Substitutions in a minibinder against a MarR family regulator

An aspartate on a short strand offers both its charge and its backbone at the binding site considered here, with helices and loops on either side. The target is a MarR family winged helix-turn-helix transcriptional regulator from Desulfovibrionaceae, and the binder is an 88-residue miniprotein. All structures, and all verdicts on whether binding rose, fell or held, came from computation rather than measurement.

Target sequence: MLKARDSLGYLSYKTSRVISNALAAKFAENGINVTVEQWRVLMPLSKVDGLPQGRIGEVLMQEKTGISRLVAGLERHGYVRRESDPQDRRLKRLFITDAGRELVERTIVLMHEVNDVVEQGIAPERLASAKEVMHKVLENLLGHPDPAVACSQEQPCDKEDD

Starting binder: GPDDEPVDTPDSRFLISALSKLFGIKPSDVVVKRNKKGEVKPRVRVDVSNIKSPRDADLLMAILFNFDDKGEFSDETKEFIRSEIRKR

Folding the sequences together gives this model.
Amino acid sequence: MLKARDSLGYLSYKTSRVISNALAAKFAENGINVTVEQWRVLMPLSKVDGLPQGRIGEVLMQEKTGISRLVAGLERHGYVRRESDPQDRRLKRLFITDAGRELVERTIVLMHEVNDVVEQGIAPERLASAKEVMHKVLENLLGHPDPAVACSQEQPCDKEDD
Amino acid sequence: GPDDEPVDTPDSRFLISALSKLFGIKPSDVVVKRNKKGEVKPRVRVDVSNIKSPRDADLLMAILFNFDDKGEFSDETKEFIRSEIRKR
């Protein structure tokens, strides 16, 4: 019988929480004025414009509770703005601002720094094997390969130029 | 920014075509520009009619984040996207 605190489910939950806490600490150290939860809402908005606020959790985040509060916080900080739909003024559509895009660029750097700590001392082939296990777990539960994982699995490392 | 340049490459055209076929997103709702750092930034106007399931949302985000910065898809990613289109 699997012990609850040594199950993959619990280990995944705790790993995610500990990583999130490390990211929050990195944000605080660097004067980033959003929570990790707000940041997770902002990241999709850096790619997708005009999504109705009432549907963002349903469409992009899969969680509905608390999204309105997180968006309001992002708007108060100037990272997101709302526009009324020209055809339905009750409908508010969300757009990331230039300040929000700049914040995304800064926080991606910090996320990478935290990821370096996460992976410290772990051989690359073991990291790849662990990721394969997690991919299979997701597939078992979703009933299909996770598109986010399938789309990115075969990425060769391309060098970035100035 | 105002100095960002539009990107029109075989891969940006592949992106626009894929988004249309997968999600019904109009080409006019897709903007692909290169910023001053040389990073390619796709931006897409999306409505609820474009995303019919959580899997569609995950697929859209996977495609956009994969294209981000470099503005290219690997052959493996193109084939995955083509296979998703064929399932429609």
């Amino acid at each position: 019988m699997l012990k609850a605190r040594d199950s993959l489910g619990y280990l995944s939950y705790k790993t995610s929480r500990v990583i999130s806490n490390a990211l929050a600490a990195k944000f605080a150290e660097n004067g980033i004025n959003v929570t990790v939860e707000q940041w997770r809402v902002l990241m999709p908005l850096s790619k997708v414009d005009g999504l109705p606020q009432g549907r963002i959790g349903e469409v992009l985040m899969q969680e509905k509770t608390g999204i309105s509060r997180l968006v309001a916080g992002l708007e108060r900080h100037g990272y997101v703005r709302r526009e009324s739909d020209p055809q339905d003024r009750r409908l508010k559509r969300l757009f990331i601002t230039d300040a929000g895009r700049e914040l995304v660029e800064r926080t991606i750097v910090l996320m990478h720094e935290v990821n370096d700590v996460v992976e410290q001392g772990i051989a690359p082939e073991r990291l790849a094997s662990a990721k394969e296990v997690m991919h299979k777990v997701l597939e078992n539960l979703l009933g299909h390969p996770d598109p986010a994982v399938a789309c990115s699995q075969e990425q060769p490392c391309d060098k970035e130029d100035d | 920014g105002p100095d960002d340049e539009p990107v029109d490459t075989p891969d940006s055209r592949f992106l626009i075509s894929a988004l249309s076929k997968l999600f019904g997103i109009k080409p006019s709702d897709v903007v692909v520009k290169r910023n001053k750092k040389g990073e390619v930034k796709p931006r897409v106007r999306v409505d609820v009619s474009n995303i019919k399931s959580p899997r569609d949302a995950d697929l859209l985000m996977a495609i956009l984040f994969n294209f981000d910065d470099k503005g290219e898809f690997s052959d493996e990613t193109k084939e995955f996207i083509r296979s998703e289109i064929r399932k429609r």

In the starting model, the binder's second strand and the loop after it ran alongside target Lys47 to Asp49. Its second helix lay across target Pro44, Lys47, Val59 and the stretch from His144 to Cys151. Each step was made on the incumbent, the best design up to that point, and compared with it.

Step 1. E39K reversed a charge on the binder's second strand, where Glu39 sat near the like-charged target Glu105. The calculation was indifferent, and the starting design remained the incumbent. Lys39 found no lasting partner, which suggests that the apparent repulsion had cost little.

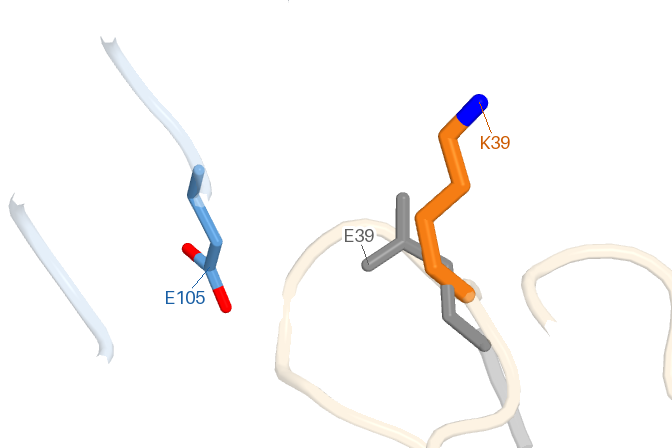
E39K beside target Glu105, with the old side chain in gray, the new one in orange and the target in blue. Here and below, any dashes link polar atoms that lie close in one sampled model; the text follows the consensus of the predictions, so the two can differ.

Step 2. V48A shortened a binder loop residue that had rested against target Pro52 and Arg55. The substitution was favored by the calculation and became the incumbent. The binder shifted, and the Ala48 backbone formed a hydrogen bond with target Asp85. Nearby, binder Val46 gained packing against target Leu51 and a backbone hydrogen bond to target Arg93, although salt bridges to target Glu105 and Arg93 were lost. The smaller side chain probably let the loop settle where its main chain could engage the target.

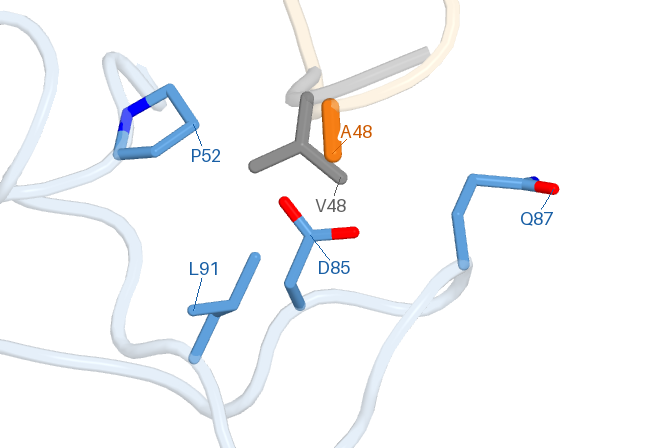
V48A with target Pro52, Asp85, Gln87 and Leu91, the old binder superimposed on the new pose.

Step 3. V44P and R45K were made together at the end of the binder's second strand. Val44 had formed main-chain hydrogen bonds with target Lys47 and Asp49, while Arg45 lay against Asp49 and near target Arg93. The pair was computed to be strongly unfavorable, with no reliable placement of the binder. Proline lacks an amide hydrogen and could have broken the backbone pairing, but the two substitutions were not tested separately.

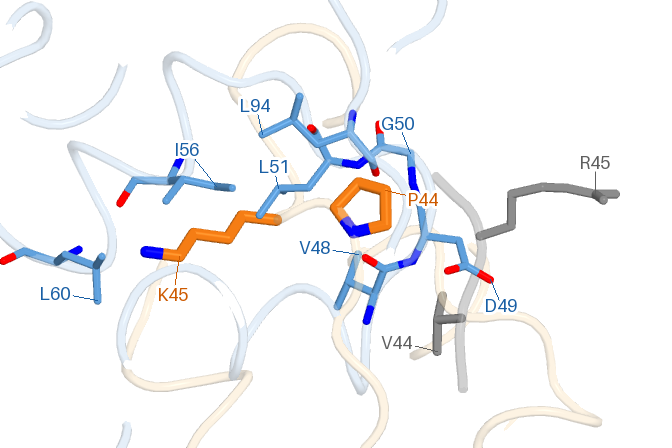
V44P and R45K overlaid on the earlier pose, near target Val48, Asp49, Gly50 and Leu51.

Step 4. L64E put an acid in the binder's second helix, where Leu64 had leaned on target Lys47. The calculation disfavored it heavily and gave no trustworthy complex. A glutamate beside a lysine may look attractive, but much of a lysine side chain is hydrocarbon. Leucine probably suited that nonpolar portion, and binder Asp68 already supplied a countercharge.

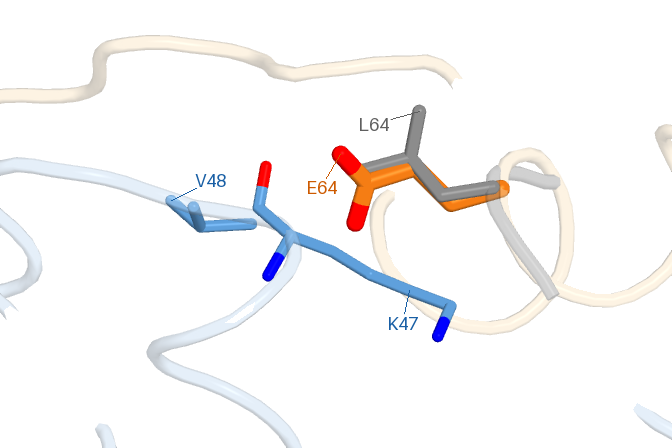
L64E overlaid on the earlier pose, beside target Lys47 and Val48.

Step 5. R43W replaced a binder strand arginine that formed a salt bridge with target Asp49 and lay against target Arg101, despite their shared charge. This was computed to be very unfavorable. Trp43 only grazed Asp49 and the binder moved, losing the contacts of its Asp47 with target Pro86 and Arg93, along with the hydrogen bond from its Ala48. Aromatic bulk apparently could not stand in for the ion pair.

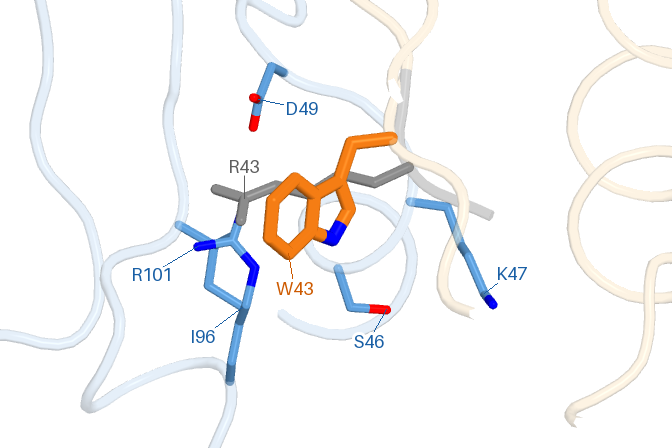
R43W among target Ser46, Lys47, Asp49, Ile96 and Arg101.

Step 6. I63L and E72D were paired. Ile63, in the binder's second helix, had only brushed target Cys151, and the loop residue Glu72 had no persistent target contact. Together they were computed to be neutral and were not kept. Leu63 packed against Cys151 while Asp72 remained unengaged, so a closer contact brought no evident gain for the pair.

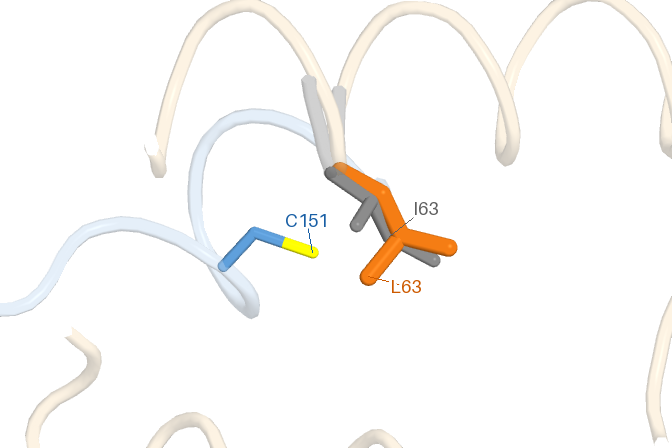
I63L next to target Cys151.

Step 7. V46R and A48K placed two long, basic side chains in the binder loop. Val46 had nestled against target Val48 and Leu51, with backbone hydrogen bonds to target Asp49 and Arg93, and the Ala48 backbone had bonded to target Asp85. The calculation strongly disfavored the combination, and no dependable pose emerged. Crowding or charge in a closely fitted loop is a plausible cause, though neither substitution can be singled out.

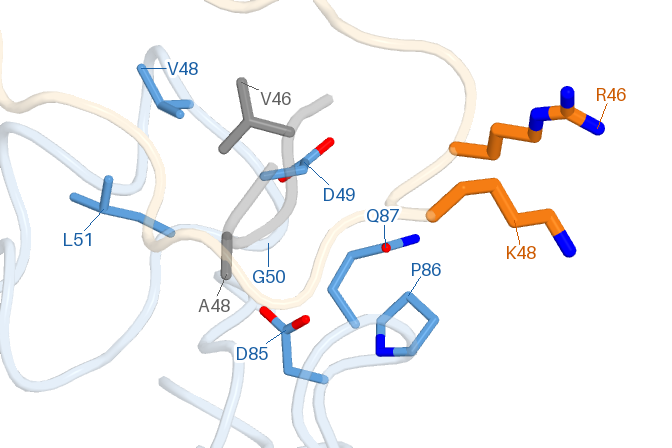
V46R and A48K overlaid on the earlier pose, with target Val48 to Leu51 and Asp85 to Gln87.

Step 8. P54S changed a proline early in the binder's second helix that touched target Glu58. Predicted binding was essentially unchanged, and the incumbent stayed. Ser54 kept the contact, while binder Arg55 lost its hydrogen bond to target His144. Neither the ring nor that bond seemed essential.

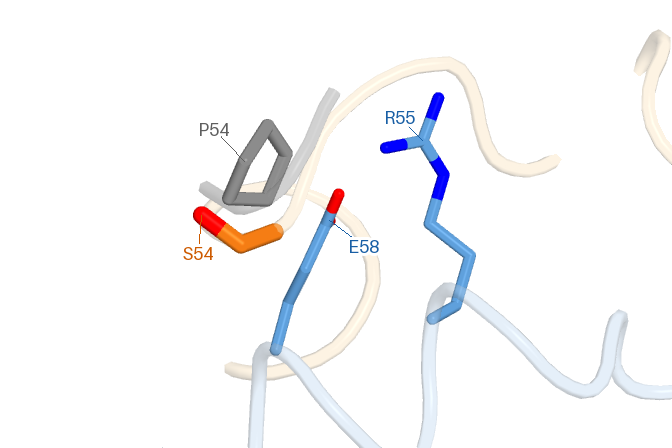
P54S near target Arg55 and Glu58.

Step 9. R43N exchanged binder Arg43, the salt-bridge partner of target Asp49, for a short, neutral amide. It was disfavored by the calculation, though less severely than tryptophan. Asn43 hydrogen-bonded to the backbone of target Ser46, but the binder shifted and lost the same loop contacts as in step 5. With both a large and a small uncharged replacement faring worse, arginine's charge and reach probably helped hold the binder in position.

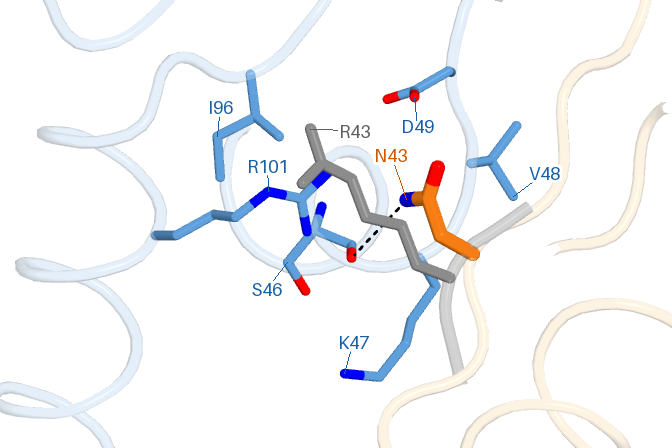
R43N with target Ser46 to Asp49, Ile96 and Arg101.

Step 10. M61L altered a residue of the binder's second helix that filled a nonpolar patch formed by target Pro44, Val48 and Val59. The calculation showed no real preference, so methionine stayed. Leu61 touched Pro44 and Val59 but not Val48, and binder Asp58 and Ile63 gained packing on target Pro147 and Cys151, respectively. Either hydrophobic side chain appeared adequate.

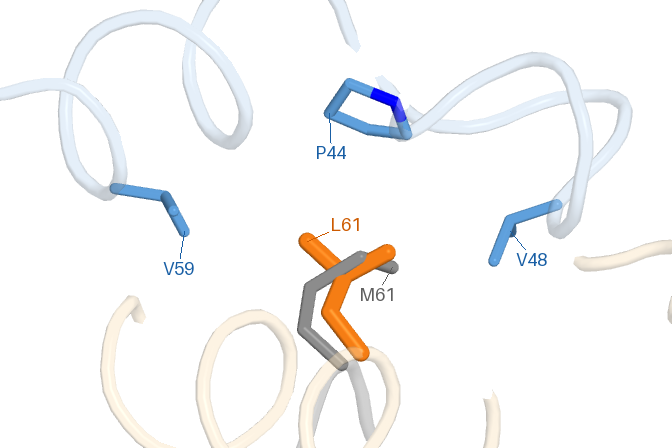
M61L against target Pro44, Val48 and Val59.

Step 11. D58E lengthened an acid in the binder's second helix that had made only glancing contact with target Glu58, Val59 and Pro147. It was computed to be favorable, and the variant became the incumbent. Binder Glu58 packed against Val59, although the hydrogen bond between binder Arg55 and target His144 disappeared. The extra methylene probably reached the nonpolar surface while leaving the charge in play.

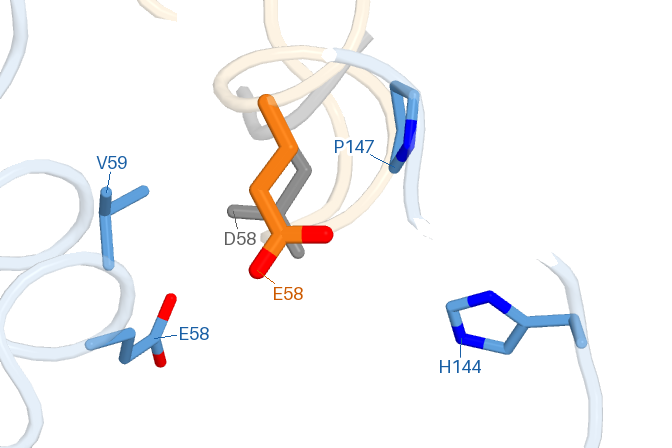
D58E with target Glu58, Val59, His144 and Pro147.

Step 12. R55Y and M61L were combined in the binder's second helix. Arg55 by then merely skimmed target His144, Pro145 and Pro147, while Met61 contacted target Pro44 and Val48. The calculation favored the pair, and both were carried forward. Tyr55 lay against His144 and Pro147, and Leu61 against Pro44 and target Val59. An aromatic ring suits histidine and proline surfaces, and M61L had been neutral in step 10, so tyrosine is the likelier contributor. It was never tested alone, however, and leucine may have behaved differently beside binder Glu58.

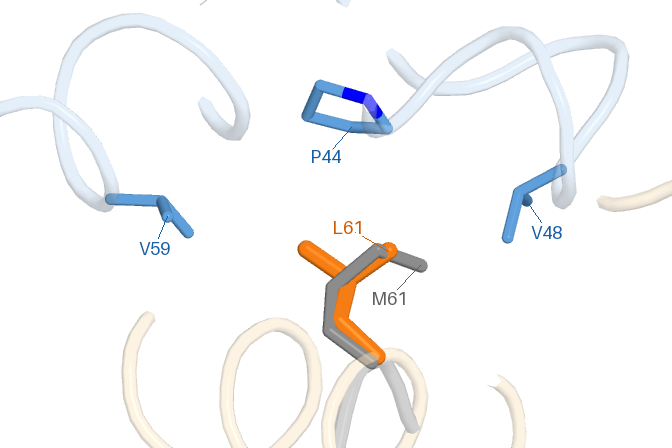
M61L beside target Pro44, Val48 and Val59.

Step 13. D47E extended a binder loop acid that rested on target Pro86 and Arg93. The result was computed to be about even, and the incumbent was retained. Glu47 formed a salt bridge with Arg93 but also approached the acidic target Asp85, and binder Ala48 lost its hydrogen bond to that residue. The gain and the losses may have cancelled.

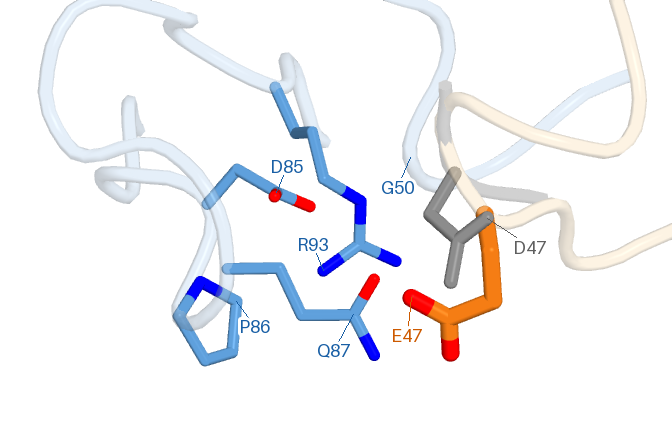
D47E among target Gly50, Asp85, Pro86, Gln87 and Arg93.

Step 14. V46M lengthened the binder loop valine that sat against target Val48 and Leu51. The calculation disfavored it by a wide margin. Met46 preserved the backbone hydrogen bonds and the Val48 contact but no longer packed on Leu51, and binder Arg45 and Asp47 lost their packing on the target as well. In keeping with step 7, this position seemed to need a compact shape, with hydrophobicity alone being insufficient.

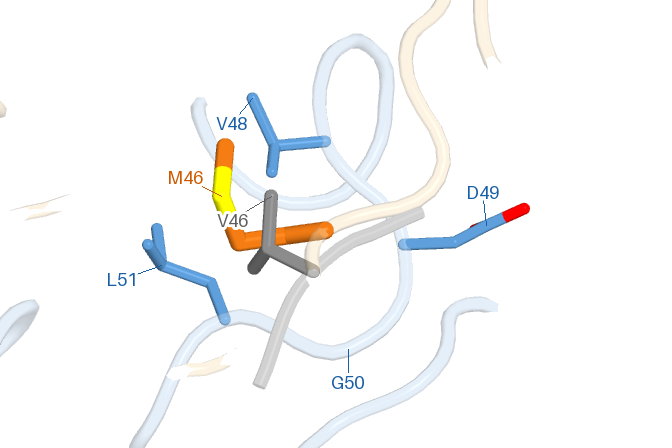
V46M beside target Val48, Asp49, Gly50 and Leu51.

Step 15. E58L removed the charge from binder Glu58, which touched target Val59 and Pro147 and lay near the acidic target Asp146. It was computed to be unfavorable and was not kept. Leu58 retained both nonpolar contacts, while farther away binder Asp68 lost its salt bridge and packing with target Lys47. The local contacts do not explain why glutamate fared better.

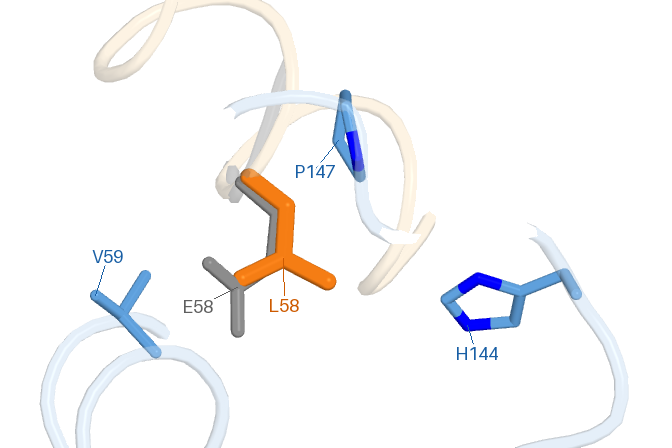
E58L with target Val59, His144 and Pro147.

The best design overall came from step 12 and carried V48A, R55Y, D58E and M61L. The calculation favored it greatly over the start, and its interface was modelled with confidence.

Final binder: GPDDEPVDTPDSRFLISALSKLFGIKPSDVVVKRNKKGEVKPRVRVDASNIKSPYDAELLLAILFNFDDKGEFSDETKEFIRSEIRKR

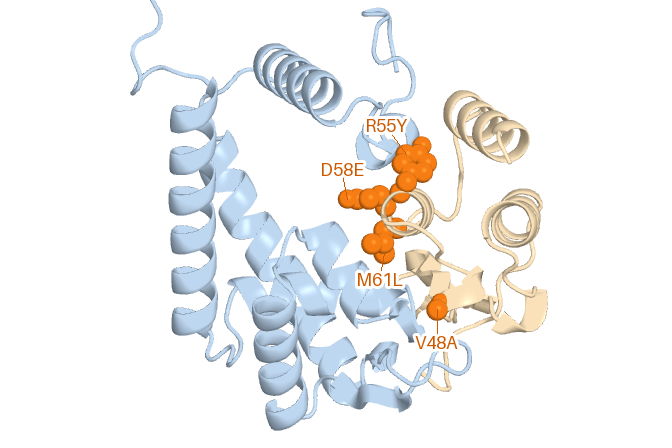
The final complex, with the target in pale blue, the binder in pale orange and side chains that differ from the start as orange spheres.

For this target, the predictions favor a binder that pairs its backbone with target Lys47 and Asp49 through positions 44 and 46, and offers Asp49 an arginine from position 43. In the adjoining binder loop, they favor a compact valine at 46 against target Val48 and Leu51, and a small alanine at 48 near target Asp85.

Along the binder helix, the favored arrangement has tyrosine at 55 over target His144 and Pro147, glutamate at 58 reaching target Val59, leucine or methionine at 61 against target Pro44, and leucine at 64 along target Lys47. Binder Phe65, Asn66, Asp68 and Phe80 also contacted the target but were never varied.

The predictions argue against an uncharged residue at 43, a longer side chain at 46, an acid at 64 and leucine at 58. Proline at 44 and lysine at 48 are also suspect, although each was tried only in a pair.